User: This nanobody is designed against dTMP kinase from Glutamicibacter. How does it sit on the target?

Target: MTQHNQSALTAPTASTSTHGCLVLLGMDGAGKSTAATALTEQLRAAGYAAVPRANPAGRRWLERYLEGRRSLLPVRWQDAIETSIRALNAVFTWLLAGFFPGWVVSDRHLFCQLALRRVRGLADGPWLEAAARGVLGSARVVVLDVDPFVALARVRARGEDEETLSYLMASRLEYLRLAKAYGWPVIDAGAEPTLVLERLRELMGT

Starting design: QVQLQESGGGLVQAGGSLRLSCAASGSRISNLVAGWYRQAPGKQREFVAISYGDETLYAGSVKGRFTISRDNAKNTVYLQMNSLEPEDTAVYYCNVLRGRSEYWGQGTQVTVSA

This is the structural model for those sequences.
Amino acid sequence: MTQHNQSALTAPTASTSTHGCLVLLGMDGAGKSTAATALTEQLRAAGYAAVPRANPAGRRWLERYLEGRRSLLPVRWQDAIETSIRALNAVFTWLLAGFFPGWVVSDRHLFCQLALRRVRGLADGPWLEAAARGVLGSARVVVLDVDPFVALARVRARGEDEETLSYLMASRLEYLRLAKAYGWPVIDAGAEPTLVLERLRELMGT
Amino acid sequence: QVQLQESGGGLVQAGGSLRLSCAASGSRISNLVAGWYRQAPGKQREFVAISYGDETLYAGSVKGRFTISRDNAKNTVYLQMNSLEPEDTAVYYCNVLRGRSEYWGQGTQVTVSA
């Protein structure tokens, strides 16, 4: 019964984890973009096909398009534009994950807008969470977590956005609440980078 | 727009207690991040305490002595300050985060005499 036709052409059994989608969530300054880049490079070095994806809200584009007039928009309209942009990006990531014969490593997701609504004091809305679950599909989600003081220092060192401790604390708590509600693993992103990547690879089965 | 009015500051002897109040108007703050910061003369503004939902965070220098709390019916945030030390002397500012915008009160002076 045992087939010894396991030559190099047929012998390496592809892991059930040769393809999939990993979504990284967490507050700004948690190291999502760095981890996504480093993880993609590690996967490629290990022989996997891998591609990174981003899910920006388009705030910089919107500010440029409105020539700095974004603050004149009611917060609900800013949220609507950001939600639309994130939803389109999430749909594209979901479609890519369905066809790509390797790993899609997504930095952020539509769930980020749900967290942002909660921090802003806006209602969740009935469709956003359902849509986020729908475009998540079978993707694996990991929340990267770090001390808000460390996150603040990282964000300010990059100069990308002005963030406050209050915003980072609230954002952190909303991501941790999502992780608890959905059973998503939480990784301490204050740990050594190699340990963070090892945990991510373990969760991916790579 | 959220408007914030602090009250309850004053002069107190070391070891004493004060309760600061921050009354908000223009918007409900019960589901928003609210907190307290302080600025001593010649120093930068520093974090004291934050409340969000049922979670709180305190600066290490005030942990165990200060307590942040809320009264949602009065749309008000409190800072109970116990075991005050001269080093706690500062202007105390209430802070609320709505969206990405921070709103600040004008501050209330707390002076702790030896």
């Amino acid at each position: 019964m045992t087939q010894h036709n396991q030559s190099a052409l047929t012998a390496p059994t592809a892991s059930t984890s040769t393809h999939g989608c990993l979504v990284l969530l967490g507050m700004d300054g948690a190291g999502k973009s760095t981890a996504a880049t480093a993880l993609t490079e590690q996967l490629r070095a290990a022989g996997y096909a891998a591609v990174p994806r981003a899910n920006p809200a388009g705030r910089r584009w919107l500010e440029r398009y409105l020539e700095g007039r974004r603050s004149l928009l009611p917060v609900r309209w800013q949220d609507a534009i950001e939600t639309s942009i994130r939803a389109l990006n999430a749909v594209f990531t979901w479609l890519l994950a369905g066809f790509f014969p390797g790993w899609v490593v997504s930095d952020r997701h539509l769930f980020c807008q749900l967290a942002l609504r909660r921090v802003r004091g806006l209602a969740d809305g009935p469709w956003l969470e359902a849509a986020a679950r729908g475009v998540l599909g079978s993707a694996r989600v990991v929340v990267l977590d770090v001390d808000p003081f460390v996150a603040l220092a990282r964000v300010r060192a990059r100069g990308e956005d002005e963030e406050t401790l209050s915003y980072l604390m609230a954002s952190r708590l909303e991501y941790l609440r999502l992780a608890k509600a959905y059973g998503w693993p939480v990784i301490d992103a204050g740990a050594e980078p190699t340990l963070v990547l090892e945990r991510l690879r373990e969760l991916m089965g790579t | 727009q959220v408007q914030l009015q602090e009250s309850g500051g004053g002069l107190v002897q070391a070891g004493g207690s004060l309760r600061l109040s921050c009354a908000a108007s223009g918007s409900r703050i019960s589901n928003l991040v609210a907190g307290w910061y302080r600025q001593a003369p010649g120093k930068q503004r520093e974090f004291v305490a934050i409340s969000y939902g049922d979670e709180t965070l305190y600066a290490g220098s005030v942990k165990g002595r200060f307590t942040i709390s809320r009264d949602n019916a009065k749309n008000t945030v409190y800072l109970q300050m116990n075991s005050l030390e001269p080093e706690d002397t500062a202007v105390y500012y209430c802070n609320v985060l709505r969206g990405r915008s921070e709103y600040w009160g004008q501050g209330t002076q707390v002076t702790v005499s030896a």

Reply: It lies against a mostly helical surface. Its CDR2 and framework cover target residues L165, S166, M169, A170 and L173, while CDR3 reaches toward the target's T164 and R120. Numbering is sequential along each chain. All structures and outcomes here are computed predictions, not laboratory measurements.

User: Taking the best design so far as the parent sequence each time, what do the binder swaps I50Y and G99I do?

Reply: They are predicted to weaken binding greatly. In the parent sequence, CDR2's I50 rests against target L165, S166 and M169, and CDR3's G99 grazes target R120. The candidate cannot be placed reliably. Tyrosine may crowd the interface, but either swap could be responsible.

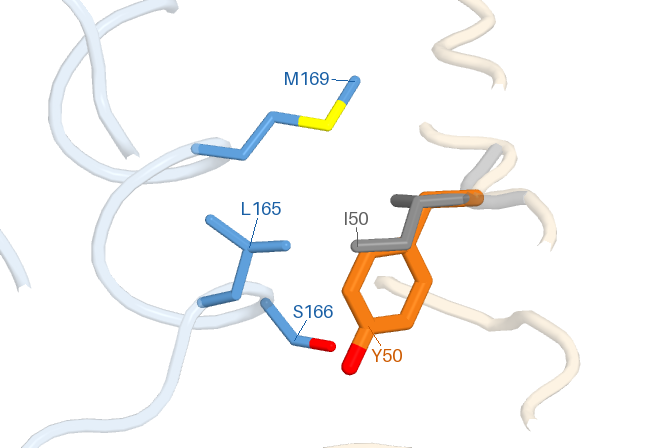
I50Y laid onto the earlier pose, with the old side chain gray, the new one orange, and target L165, S166 and M169 blue. Throughout, dashed lines are the polar contacts of just the one model drawn; a bond that most other predictions lack is treated as absent in the text.

User: What about G99N alone?

Reply: Predicted binding is essentially unchanged. Asparagine reaches target V75, so there is room for a side chain, but the parent sequence stays.

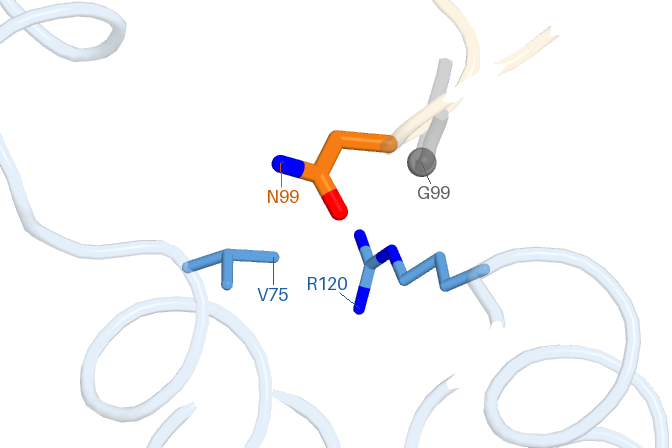
G99N with target V75 and R120.

User: And L32Y with L57W?

Reply: This pair is expected to hurt badly. CDR1's position 32 loses its faint touch on target R120 and G121, while CDR2's position 57 still meets target M169. Binder R98 even gains contacts with R120 and G121, so the contacts don't explain the drop.

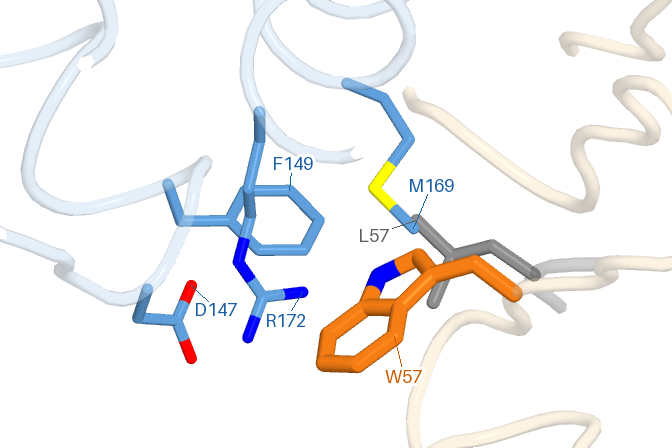
L57W with target D147, F149, M169 and R172.

User: How does R100Y fare?

Reply: It is predicted to strengthen binding. The CDR3 arginine sits near target R59 and R120, where like charges repel. Tyrosine instead nestles against target V75, Q78, E82 and R120, hydrogen bonding to E82 and the D79 backbone. Binder E102 also gains a hydrogen bond to target T164. Relieving repulsion and filling the site probably both contribute. This candidate becomes the parent sequence.

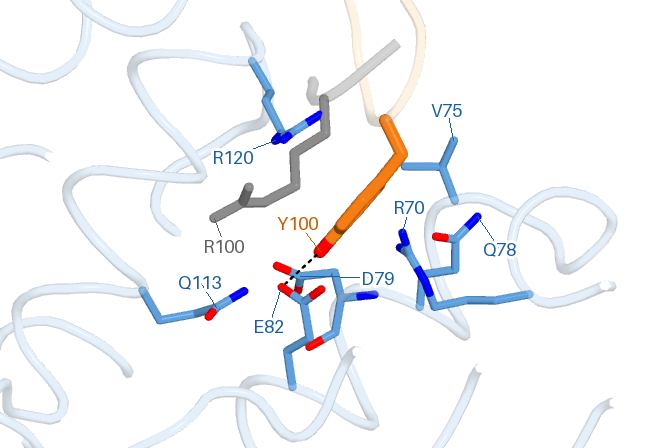
R100Y, with the old binder laid onto the new pose, among target V75, Q78, D79, E82 and R120.

User: What happens with T56S and L57M?

Reply: Predicted binding holds level, and neither is kept. In CDR2, serine gives up a marginal contact with target M169. Methionine keeps leucine's contact with M169 and trades target F149 and L165 for P148, apparently an even hydrophobic exchange.

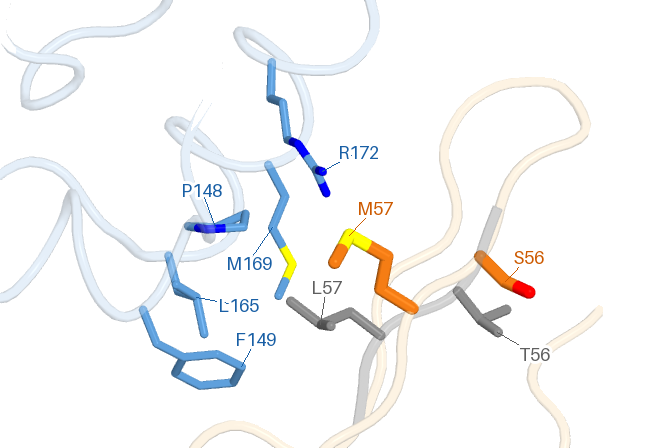
L57M and T56S with target P148, F149, L165 and M169.

User: And Y58L?

Reply: It is expected to make little difference. This CDR2 tyrosine only brushes target F149, so leucine gives up little by losing touch.

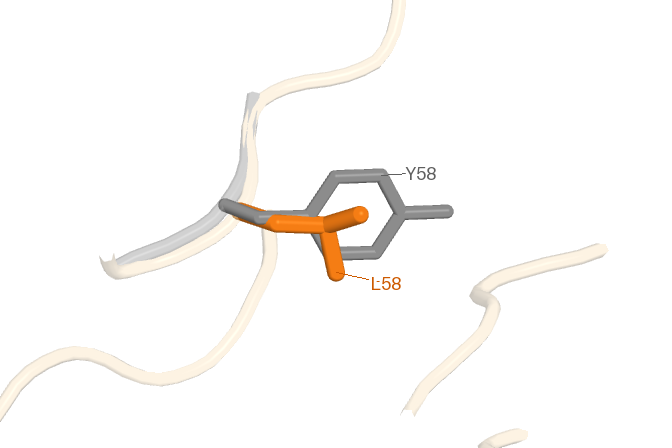
Y58L, with no target residue close enough to be drawn.

User: What does D54E do?

Reply: Predicted binding stays about the same. CDR2's D54 forms a salt bridge with target R177 in the starting design, but in the present parent sequence neither acid holds a lasting contact. D54 stays.

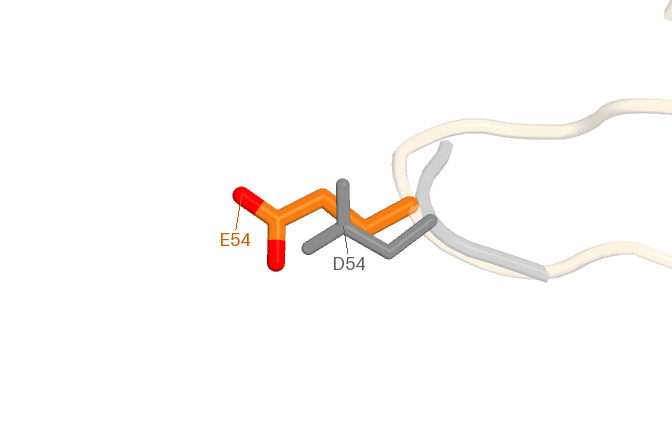
D54E, with no target residue near enough to show.

User: How about E55L with L57Y?

Reply: Predicted binding is stronger, and both CDR2 swaps enter the parent sequence. Leucine takes over glutamate's contact with target L173, plausibly a better match for that nonpolar side chain. Tyrosine keeps target F149 and M169 but lets go of L165. Their separate contributions are unknown.

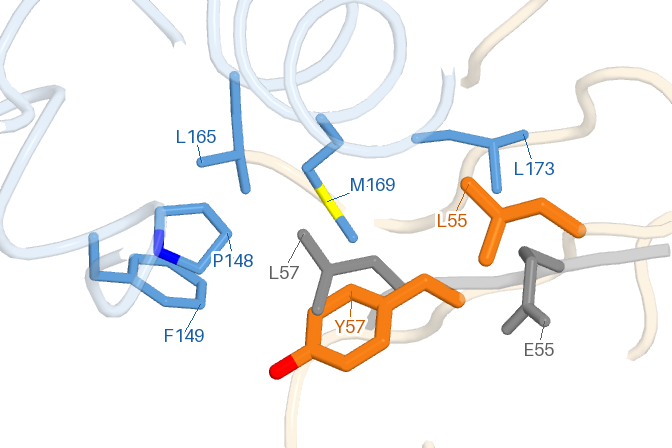
L57Y and E55L with target P148, F149, L165, M169 and L173.

User: What about L32V, Y100S and E102N?

Reply: Together they are predicted to weaken binding sharply. Position 32 remains peripheral, and N102 preserves the hydrogen bond to target T164. Serine hydrogen bonds to target Q78 and R120 but lacks the ring's broad packing, making it the likeliest cause. Binder Y57 also slips off target F149.

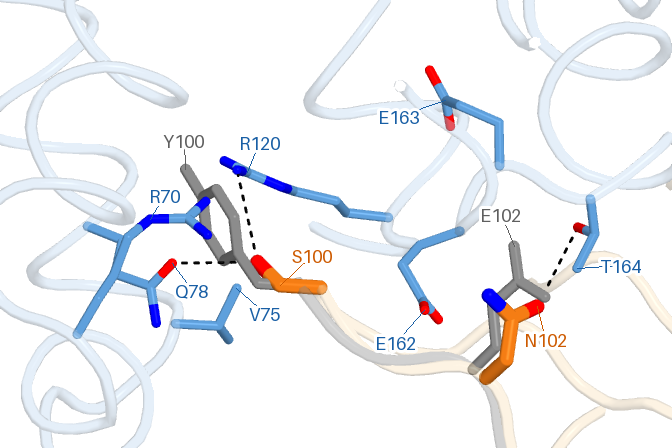
Y100S and E102N with target V75, Q78, R120 and T164.

User: And I50S, Y100V and E102T?

Reply: Predicted binding is much weaker. Serine hardly reaches target S166 and M169, valine retains target V75 and Q78 without tyrosine's hydrogen bonds, and threonine loses target T164. Framework Y37 also drops its bond to the S166 backbone. The losses are too widespread to blame one swap.

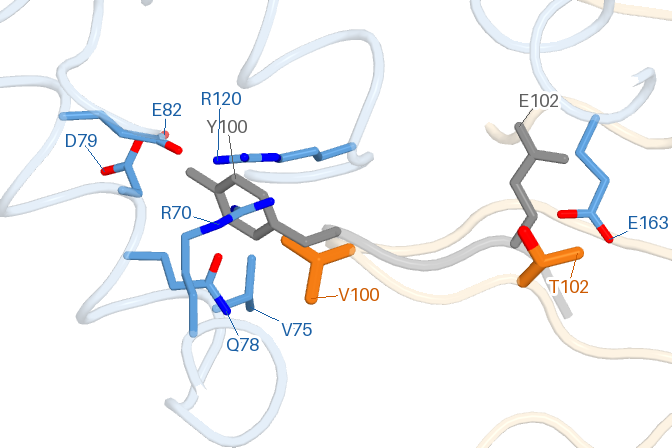
Y100V and E102T with target V75, Q78, E82, R120 and E163.

User: How do Y52H and R98K fare?

Reply: They are expected to hurt. CDR2's Y52 lies against target A170, L173 and E174, hydrogen bonding to E174 and the R118 backbone. The smaller histidine keeps only the E174 bond. CDR3's position 98 skims target R120 either way, so losing tyrosine probably matters more.

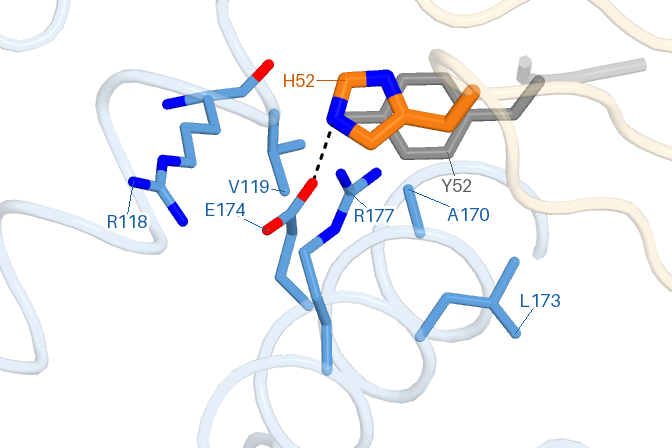
Y52H with target R118, A170, L173 and E174.

User: What do V33A, G53F and D54E do together?

Reply: They are predicted to strengthen binding, and all join the parent sequence. In CDR1, alanine gives up most of valine's contact with target S166 and A170. CDR2 meanwhile gathers around target R177: F53 lies against it, E54 forms a salt bridge, and binder Y52 and L55 also reach it, though Y52 leaves target R118 and A170. Aromatic rings and acids both suit arginine. D54E alone has little predicted effect, so any benefit from it seems to depend on the accompanying swaps.

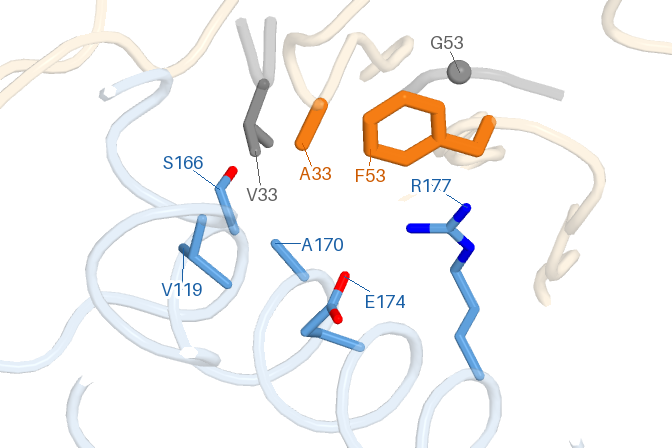
V33A and G53F with target S166, A170, E174 and R177.

User: And Y52F with L55Y?

Reply: Predicted binding is weaker. Phenylalanine gains contacts with target R118, V119 and A170, but leaves R177 and has no hydroxyl to bond with E174. Y55 keeps target L173 and R177 and adds L176. The lost hydrogen bond is a plausible cause, though neither swap is isolated.

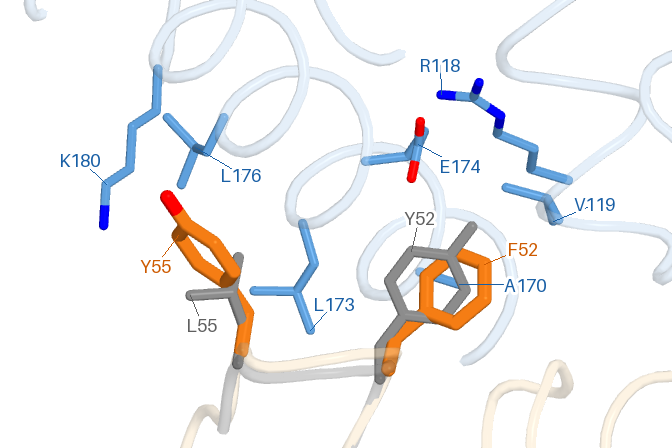
Y52F and L55Y with target R118, V119, L173, E174 and L176.

User: What about R28S with Y57Q?

Reply: No real change in binding is predicted, so the parent sequence stands. CDR1's position 28 stays off the target. Glutamine exchanges tyrosine's contacts with target P148 and M169 for a hydrogen bond to R172, which may compensate. Binder Y100 loses a bond to target Q78.

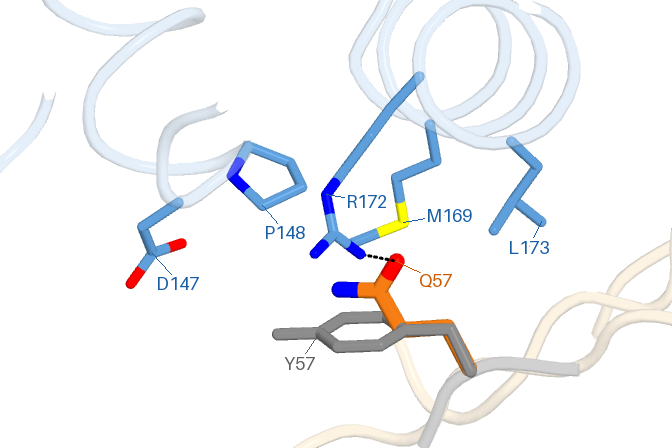
Y57Q with target P148, M169 and R172.

User: How does I50V do?

Reply: It is expected to be roughly neutral and is not kept. The shorter valine loosens contact with target M169. Binder Y37 and N95 lose hydrogen bonds to target S166, while binder Y52 regains one to the target's R118 backbone.

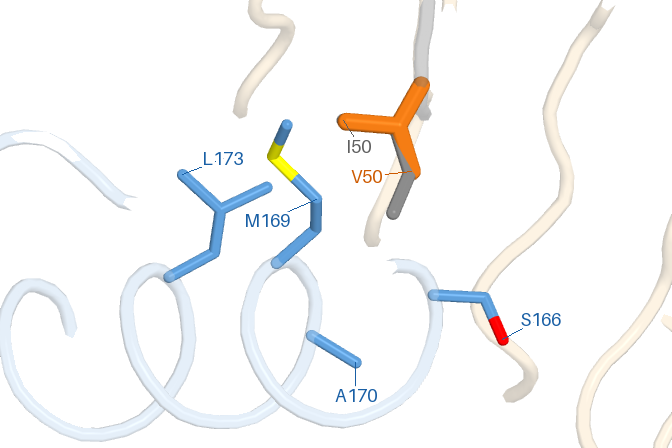
I50V with target S166, M169, A170 and L173.

User: And Y57F with L97I?

Reply: Predicted binding scarcely moves, leaving the parent sequence in place. Phenylalanine still covers target P148 and M169, suggesting that the hydroxyl is dispensable here. In CDR3, isoleucine meets target S166 and Y167 as leucine does.

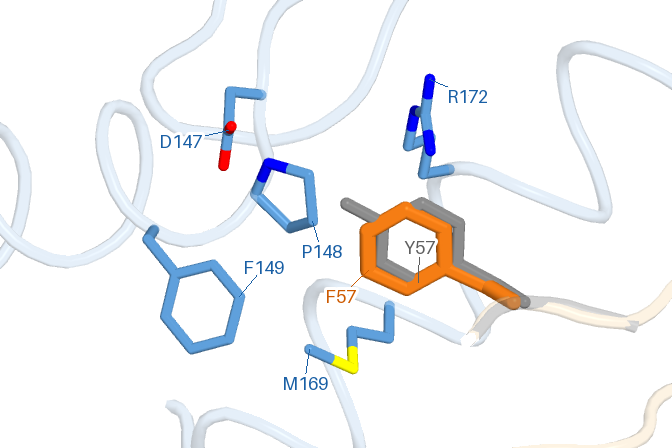
Y57F with target P148, F149 and M169.

User: What happens with G99R, Y100F and E102Y?

Reply: These CDR3 swaps are expected to hurt. R99 keeps the backbone hydrogen bond with target R120 and adds contacts with V75 and L122. F100 retains only R120, losing tyrosine's hydrogen bonds, and Y102 leaves target T164 and S166 for E163. The lost polar contacts may outweigh the additions.

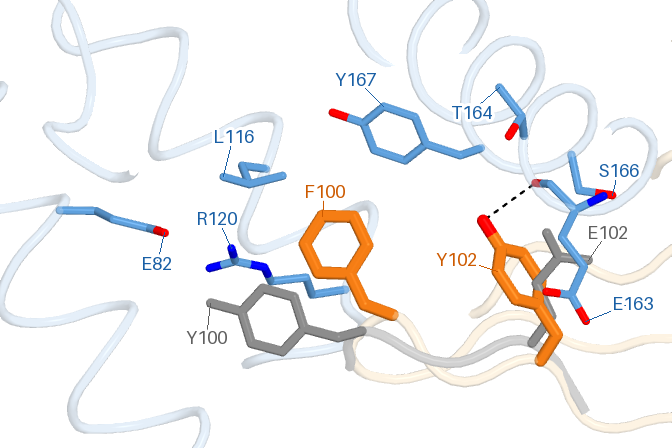
Y100F and E102Y with target R120, E163, T164 and S166.

User: Which design comes out best overall?

Reply: The one carrying V33A, G53F, D54E, E55L, L57Y and R100Y. Its predicted binding is much stronger than the starting design's, and its interface is modelled with confidence.

Final design: QVQLQESGGGLVQAGGSLRLSCAASGSRISNLAAGWYRQAPGKQREFVAISYFELTYYAGSVKGRFTISRDNAKNTVYLQMNSLEPEDTAVYYCNVLRGYSEYWGQGTQVTVSA

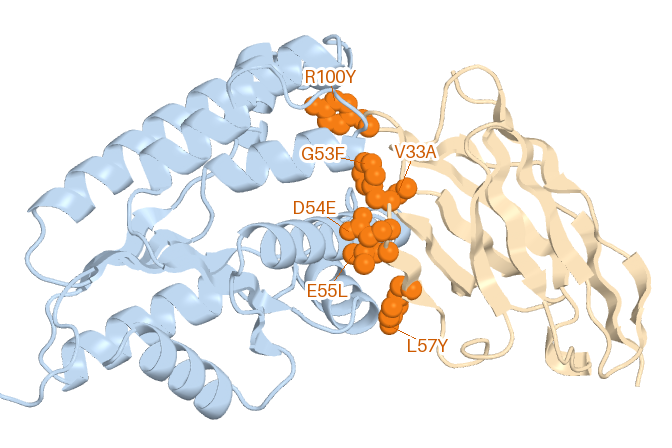
The final complex, with the target pale blue, the binder pale orange, and side chains that differ from the start as orange spheres.

User: What does this target want from a binder?

Reply: The predictions favor tyrosine at binder position 100, combining packing and hydrogen bonds around target Q78 and R120. This is the only gain traced to a single swap. They also favor tyrosine at 52, bonded to target E174, with an aromatic at 53, glutamate at 54 and leucine at 55 collectively covering target R177 and L173.

Binder F47 and an aliphatic residue at 50 supply nonpolar contact around target M169, while position 57 accepts varied chemistry. Binder Y37, N95 and E102 hydrogen bond to target S166, with E102 also holding T164 and L97 lying against Y167.

The predictions argue against arginine at 100, close to the target's own arginines. Candidates that shrink position 52 or 100, remove either tyrosine's hydroxyl, or put tyrosine or serine at 50 are also predicted to bind more weakly, although each of those swaps comes with others.